Mutations in a nanobody directed at a DUF2187 domain-containing protein

The site on this DUF2187 domain-containing protein from Lactobacillaceae posed a mixed chemical problem. Nonpolar side chains on helices lay beside a strand that offered backbone hydrogen bonds and a charged lysine, so a binder had to cover greasy surface while accommodating polar groups. The structures and binding effects described here, however plausible, were computed and not measured.

Target sequence: MEREFLTGTRIILRNGFKLTVRESTREIINQGLSSDRIIVTRPYLGKIQRINVEWNDMAKLVAIEENDIYQ

Starting nanobody sequence: EVQLVESGGGLVQPGGSLRLSCAASDYVSRILITGWYRQAPGKGREFVAAIHRDGSTKYADSVKGRFTISRDNSKNTVYLQMNSLRAEDTAVYYCAAFRLRGDVDIYWGQGTQVTVSS

Computed backbone of the complex, before any changes:
């Protein structure tokens, strides 16, 4: 499938929680270098949810495939 | 594993200068970006300055012209030279490193206090 590129991110927070988002690792890093806020999006209950994530809560960014974003 | 240790904070008068250091233990060639963030009481952590592996730099608008980030690769250390300090610069300053290893690992230091008294 041509849509199996690494396009999203699994954010691993310092408290151990994980958040799967549509933004790439590069996009998230770029936000942190130009903004005080990190805004990411995820599919949730048939809609796209916008989430503000605190930069200092992040421990790891793992690139993931499109299929993993949506299940 | 990268450990970051900040130093150089302290008490300074308005208009004064400080130089912060961020030393990395067991430095690795895959650190993509090293940066400085700060957090004032009751506020979120905000971006201050960053230096990319290729040497390019970025600054928050509030510190441009007053702060300079630099790196000494032989010492595995990144510096933040802070000039013309103001009361608004009072914060805990944190060093952060973004290491690329297929994934991006994010490391934070414990912070160093900068207090500008007036």
């Amino acid at each position: 499938m041509e849509r199996e590129f690494l396009t999203g991110t699994r954010i691993i927070l310092r408290n151990g929680f994980k958040l799967t988002v549509r933004e790439s690792t590069r996009e998230i890093i770029n936000q942190g270098l130009s903004s005080d806020r990190i805004i990411v999006t995820r599919p949730y209950l048939g809609k796209i949810q916008r989430i503000n994530v605190e930069w200092n809560d992040m421990a790891k960014l793992v690139a993931i495939e499109e299929n993993d974003i949506y299940q | 594993e990268v450990q970051l240790v900040e130093s150089g904070g302290g008490l300074v008068q308005p208009g004064g200068s400080l130089r912060l250091s961020c030393a990395a233990s067991d430095y690795v060639s895959r650190i993509l970006i090293t940066g400085w963030y700060r957090q004032a009481p009751g506020k979120g952590r905000e971006f201050v300055a960053a230096i990319h592996r290729d040497g390019s730099t970025k600054y928050a608008d509030s510190v441009k012209g007053r702060f300079t980030i630099s790196r000494d690769n032989s010492k595995n250390t990144v510096y933040l030279q802070m000039n013309s300090l103001r009361a608004e610069d009072t914060a805990v300053y944190y060093c952060a490193a973004f290491r690329l290893r297929g994934d991006v690992d994010i490391y934070w230091g414990q912070g160093t206090q900068v207090t500008v008294s007036s």

Numbering was sequential along each chain, with no antibody scheme applied. The binder's CDR3 ran along target Ala59 to Val62, while its framework, CDR1 and CDR2 gathered around target Leu33. A script chose the mutations, and each candidate was made from, and compared with, the best design so far.

The first candidate combined I33R in CDR1 with F98T in CDR3. Binder Ile33 had rested against target Leu33, and Phe98 against target Trp55. Compared with the starting design, predicted binding was worse. No reliable bound arrangement emerged. A charge beside leucine or a small polar group beside tryptophan could have been responsible.

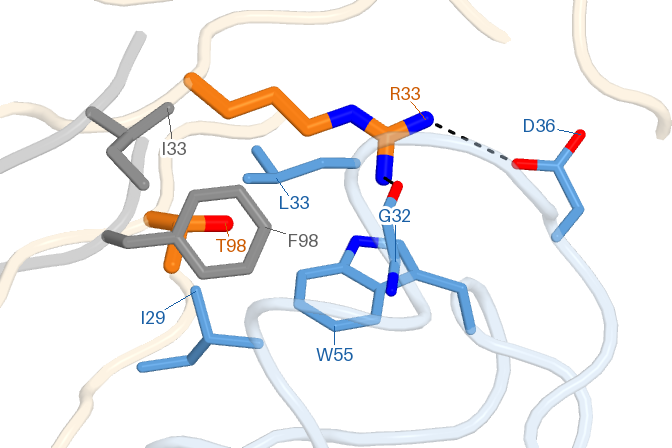
I33R and F98T near target Ile29, Leu33 and Trp55, with old side chains in gray, new ones in orange and target residues in blue. Throughout, dashed lines are the polar contacts of just the one model drawn; only those that persist from model to model count as bonds in the text.

Next, I33V shortened the side chain touching target Leu33, and D105A removed a CDR3 carboxylate that formed a salt bridge with target Lys60. There was reason to expect weaker binding from this pair. The complex could not be modelled with confidence, and either reduced nonpolar contact or the missing charge may have mattered.

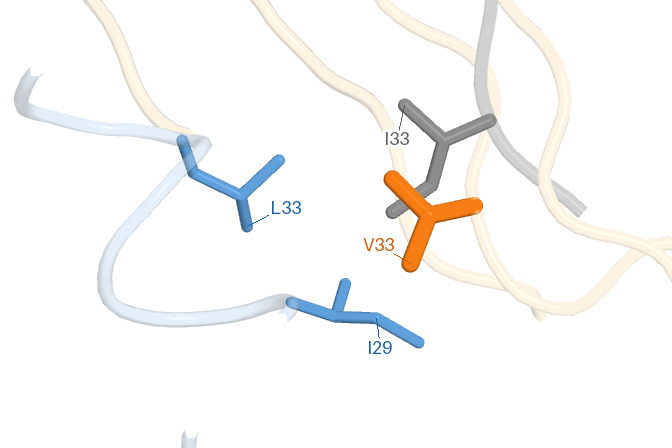
I33V beside target Ile29 and Leu33.

A50L enlarged a CDR2 alanine that only grazed target Leu33. Against the target, this form was predicted to perform worse than the starting design. Its placement was uncertain, but leucine may have been too bulky for the available space.

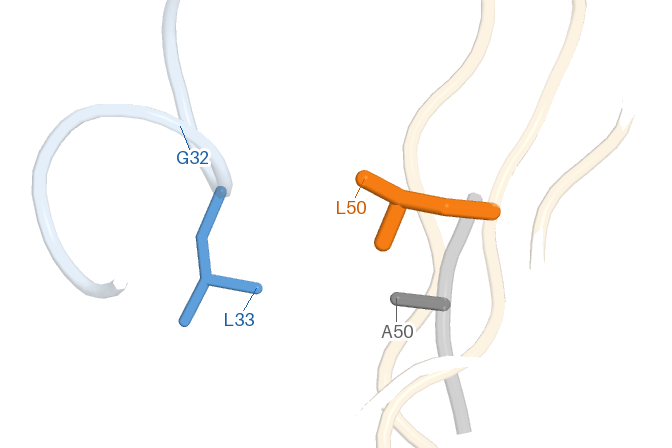
A50L beside target Gly32 and Leu33.

F98M exchanged the CDR3 ring lying against target Trp55 for a flexible thioether chain. Relative to the starting design, modelled binding improved. Met98 kept the Trp55 contact and also reached target Ile29, suggesting that a pliable nonpolar chain fitted between these helical residues better than the ring had. F98M was carried forward.

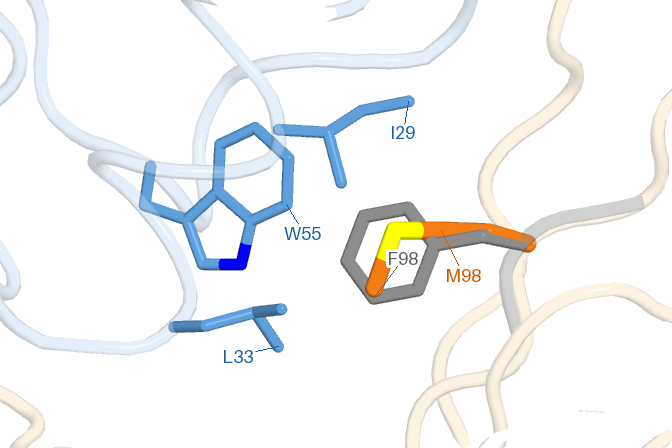
F98M among target Ile29, Leu33 and Trp55.

V104I added a carbon to a CDR3 residue that touched target Ile29 and Leu61 and shared a backbone hydrogen bond with Leu61. The computed result was about equivalent to the best design so far. Ile104 retained the hydrogen bond and the Ile29 contact, but its packing against Leu61 disappeared, as did the salt bridge from binder Asp103 to target Lys60. These losses were apparently minor or offset, and the mutation was not adopted here.

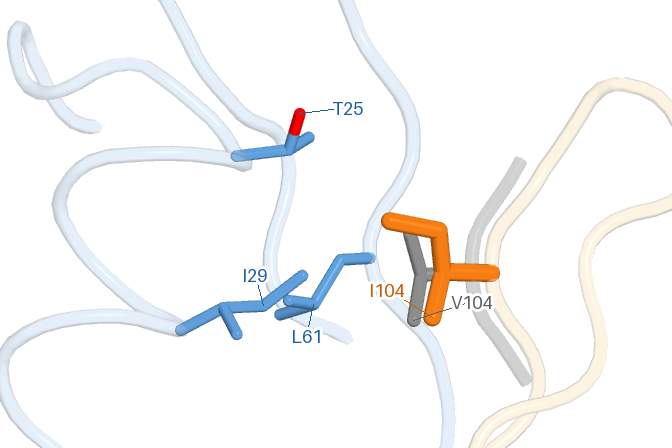
V104I near target Thr25, Ile29 and Leu61.

Another candidate carried I33F, A50D, K58V and V104A. Binder Ile33, Lys58 in CDR2 and, marginally, Ala50 had touched target Leu33, while Val104 had met target Ile29 and Leu61. Binding was expected to be far weaker, and no dependable pose was found. A carboxylate near leucine and reduced cover for Ile29 were plausible liabilities, although no single mutation could be blamed.

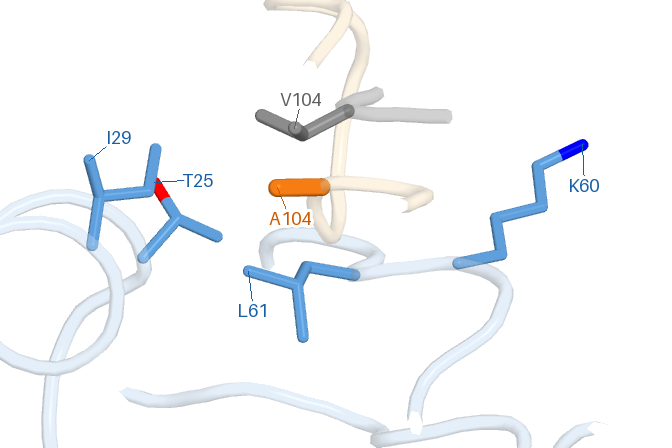
V104A, laid onto the earlier design's pose, near target Ile29, Lys60 and Leu61.

D103F replaced a CDR3 aspartate that contacted target Lys60 and Val62 and paired with the lysine's charge. This form performed far worse in prediction than the best design so far, and its contacts were unresolved. Because V104I had lost the same salt bridge without evident cost, the ring's bulk or the loss of polarity seemed a likelier explanation than that bridge alone.

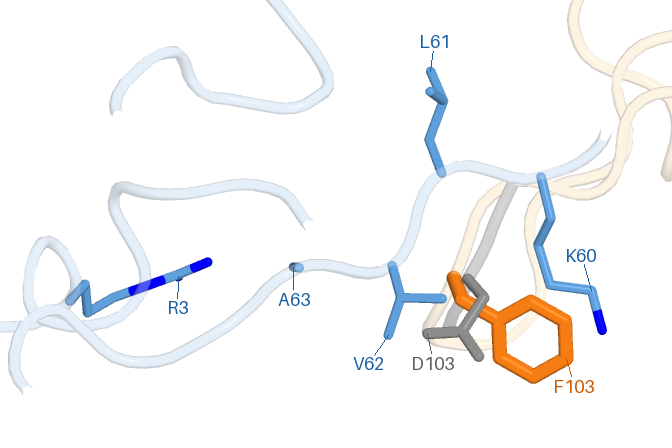
D103F beside target Lys60, Leu61, Val62 and Ala63.

D105L put a nonpolar side chain of similar shape in place of the other aspartate paired with target Lys60. Predicted binding deteriorated sharply, leaving no trustworthy model of the complex. Leucine cannot compensate a neighboring positive charge, which suggested that the carboxylate mattered here.

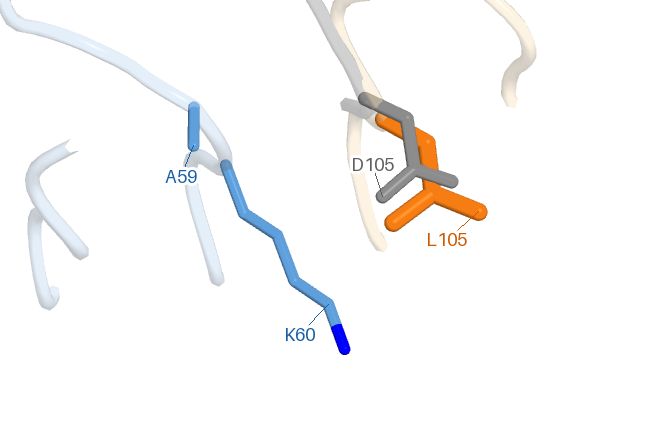
D105L beside target Ala59 and Lys60.

H52F was then combined with V104I. Binder His52 in CDR2 had made no consistent target contact, whereas Val104 lay against target Ile29 and Leu61. The computed comparison favored this pair over the best design so far. Phe52 now touched target Leu33, and Ile104 behaved as before, again with loss of the Asp103 salt bridge. Since V104I alone had been neutral, the gain probably came from the new ring covering the leucine. Both mutations were kept.

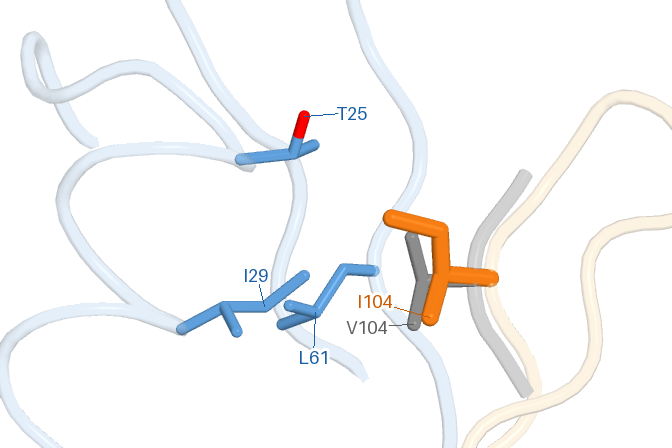
V104I with target Thr25, Ile29 and Leu61.

D105G removed the side chain that still formed a salt bridge with target Lys60. There was reason to expect much weaker binding, and the binder could not be placed reliably. Glycine may have loosened the loop, but the missing negative charge was the feature shared with D105L.

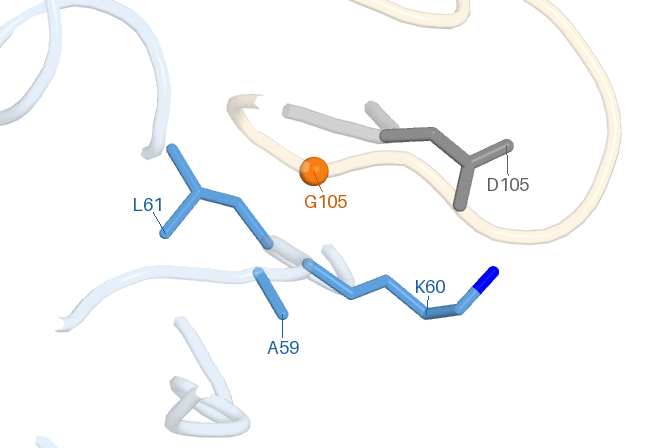
D105G, laid onto the earlier design's pose, beside target Ala59, Lys60 and Leu61.

L100K introduced a charge at a CDR3 position with no persistent target contact. Against the target, this form was predicted to outperform the best design so far. Lys100 likewise made no lasting contact, and binder Trp108 lost a contact with target Arg14, so the interface did not explain the gain. L100K was retained.

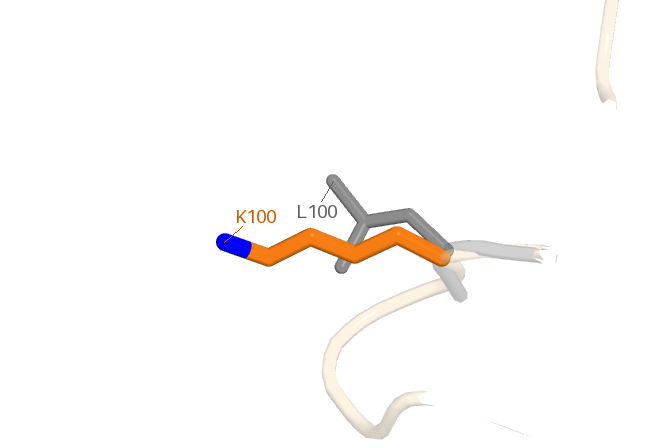
L100K, with no target residue close enough to be drawn.

V28T exchanged a methyl group for a hydroxyl at a CDR1 position that did not steadily engage the target. Modelled binding remained essentially unchanged. Thr28 found no regular partner either, although binder Lys58 gained a hydrogen bond to the backbone of target Leu33. The best design so far stayed as it was.

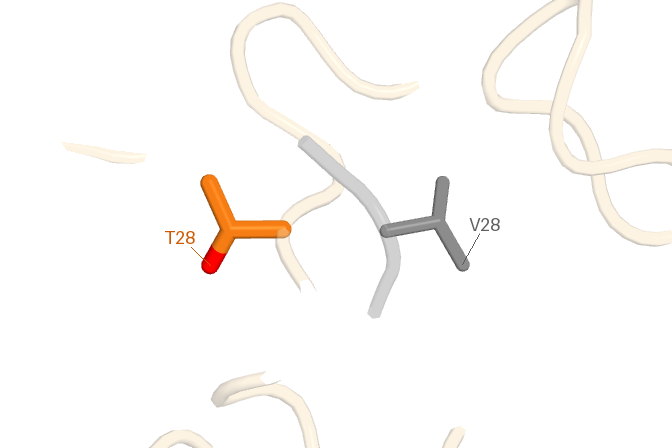
V28T, with no target residue near enough to appear.

V28T was next tried together with R53K and T57I in CDR2 and M98L in CDR3. Of the old residues, only Met98 had consistently touched the target, at Ile29 and Trp55. Predicted binding was better than for the best design so far. Leu98 kept both contacts, and the Lys58 hydrogen bond reappeared, though it had brought no benefit with V28T alone. Leucine may have filled the space with less flexibility to lose on binding, but its contribution was not isolated. All four mutations were carried forward.

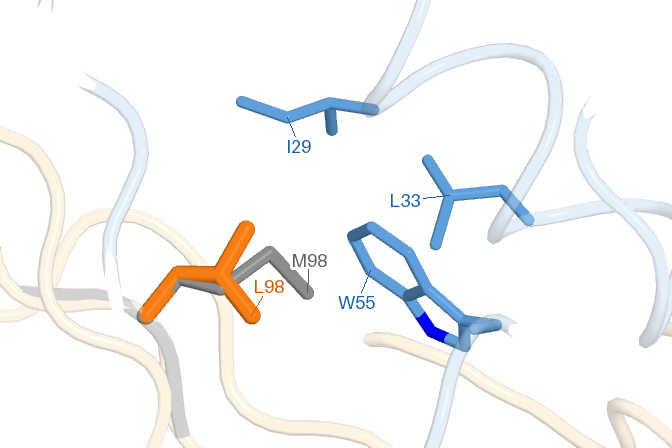
M98L among target Ile29, Leu33 and Trp55.

L98Y and I106A altered two nonpolar CDR3 residues. Leu98 had touched target Ile29 and Trp55, while Ile106 had nestled against target Trp55, Met58, Ala59 and Leu61, with a backbone hydrogen bond to Ala59. The pair was expected to weaken binding greatly. No convincing complex resulted, perhaps because tyrosine crowded one part of the patch or alanine left another uncovered.

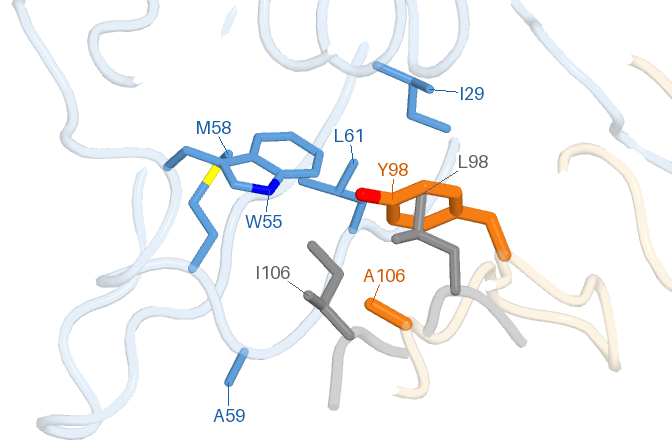
I106A and L98Y near target Ile29, Trp55, Met58 and Leu61.

L98G, I104V, D105L and I106V together changed the CDR3 side chains facing target Ile29, Trp55 and the stretch from Met58 to Leu61. This form was computed to perform far worse than the best design so far, and its position on the target was indeterminate. D105L had already been very costly alone, so the effect of trimming the other three could not be judged.

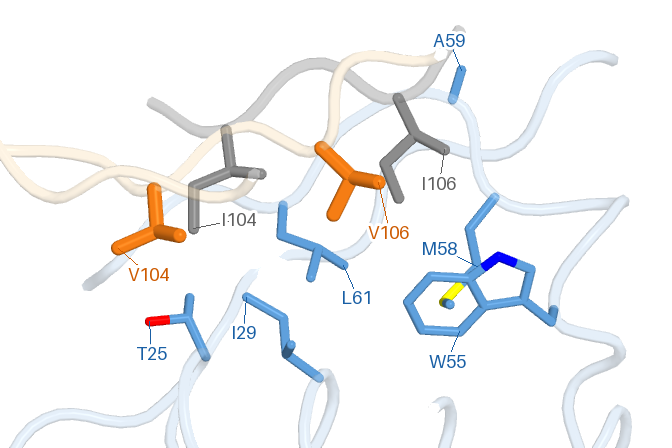
I106V and I104V near target Ile29, Trp55, Ala59 and Leu61.

I106S placed a small hydroxyl side chain where isoleucine had met target Trp55, Met58, Ala59 and Leu61. Relative to the best design so far, predicted binding fell steeply, with no well-defined pose. Serine could in principle make the same backbone hydrogen bond, so the loss probably reflected a need for nonpolar bulk.

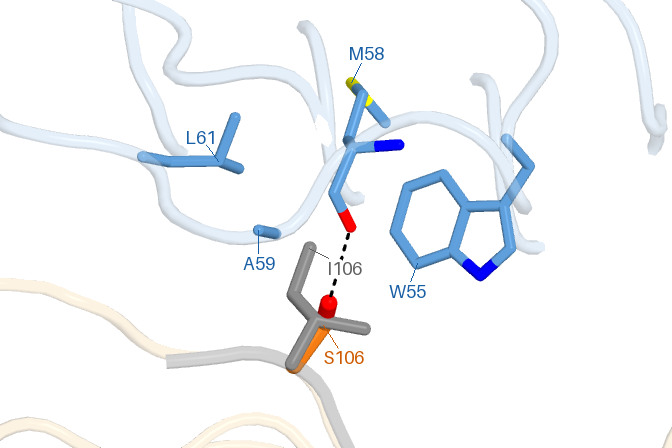
I106S among target Trp55, Met58, Ala59 and Leu61.

A further candidate combined I33L, A50I, L98I and D105E. Binder Ile33 and, faintly, Ala50 had contacted target Leu33, Leu98 had met target Ile29 and Trp55, and Asp105 had paired with target Lys60. The modelled comparison came out worse. Ile50 now lay against target Leu33, but the binder's new Leu33 only brushed it, and binder Lys58 lost both its packing and its hydrogen bond there. Ile98 kept both contacts, while Glu105 merely skimmed target Ala59 and Lys60 without a salt bridge. Either the rearranged packing or the longer acidic side chain could have contributed.

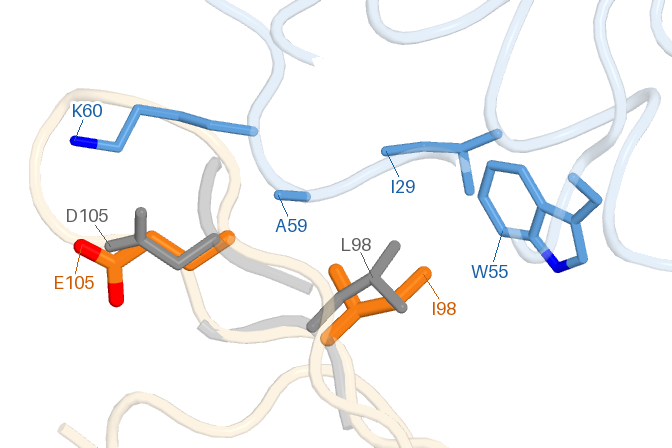
L98I and D105E near target Ile29, Trp55, Ala59 and Lys60.

K53R, L98F, K100L and I104V returned four positions to their starting residues. Lys53 and Lys100 had lacked steady contacts, Leu98 had touched target Ile29 and Trp55, and Ile104 had touched Ile29 while bonding to the backbone of target Leu61. There was reason to expect far weaker binding. Yet those contacts persisted, Val104 regained packing against Leu61, and binder Asp103 recovered its salt bridge with target Lys60. The contacts did not account for the decline, though it agreed with the earlier gains from replacing Phe98 and Leu100.

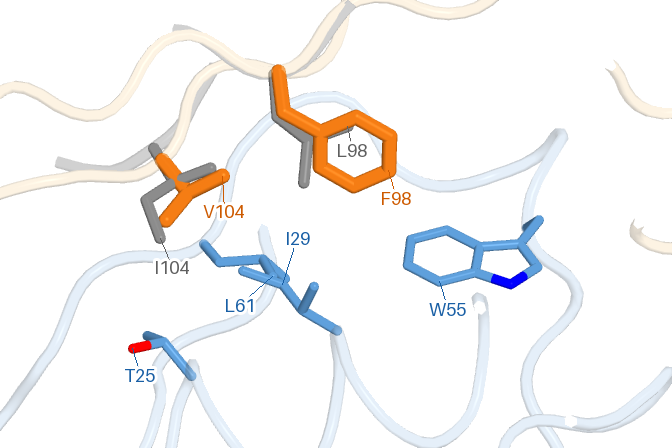
I104V and L98F near target Thr25, Ile29, Trp55 and Leu61.

The best design overall was the candidate that added V28T, R53K, T57I and M98L. It differed from the start by V28T, H52F, R53K, T57I, F98L, L100K and V104I, and was predicted to bind far better, through a confidently modelled interface.

Final nanobody sequence: EVQLVESGGGLVQPGGSLRLSCAASDYTSRILITGWYRQAPGKGREFVAAIFKDGSIKYADSVKGRFTISRDNSKNTVYLQMNSLRAEDTAVYYCAALRKRGDIDIYWGQGTQVTVSS

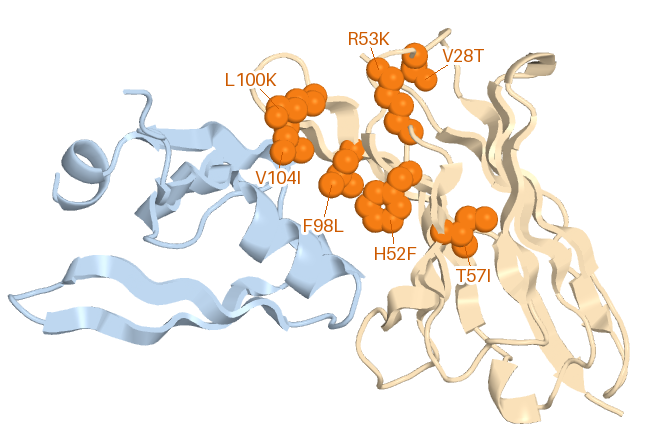
The whole final complex, with the target in pale blue, the binder in pale orange and side chains that differ from the start as orange spheres.

The predictions favored a CDR3 that paired with the target strand, through backbone hydrogen bonds from binder positions 104 and 106 to target Leu61 and Ala59, while covering the adjacent nonpolar surface. Isoleucine suited position 106, and valine or isoleucine served at 104. At position 98, facing target Ile29 and Trp55, methionine was preferred to phenylalanine, and leucine featured in the best combination. Binder Asp105 supplied the salt bridge to target Lys60. Asp103 was much preferred to phenylalanine even though its own bridge appeared dispensable, and lysine was favored over leucine at 100 for reasons the contacts did not reveal.

Around target Leu33, the favored arrangement comprised binder Ile33, Phe47, Phe52 and Lys58, with a small alanine at 50. Framework Tyr37, Arg45 and Trp108 engaged target Gly32, Trp55 and Asn56 between them, but were never varied. The predictions argued most clearly against removing the carboxylate at binder position 105, making 106 small and polar, or placing phenylalanine at 103, and less strongly against enlarging position 50 to leucine.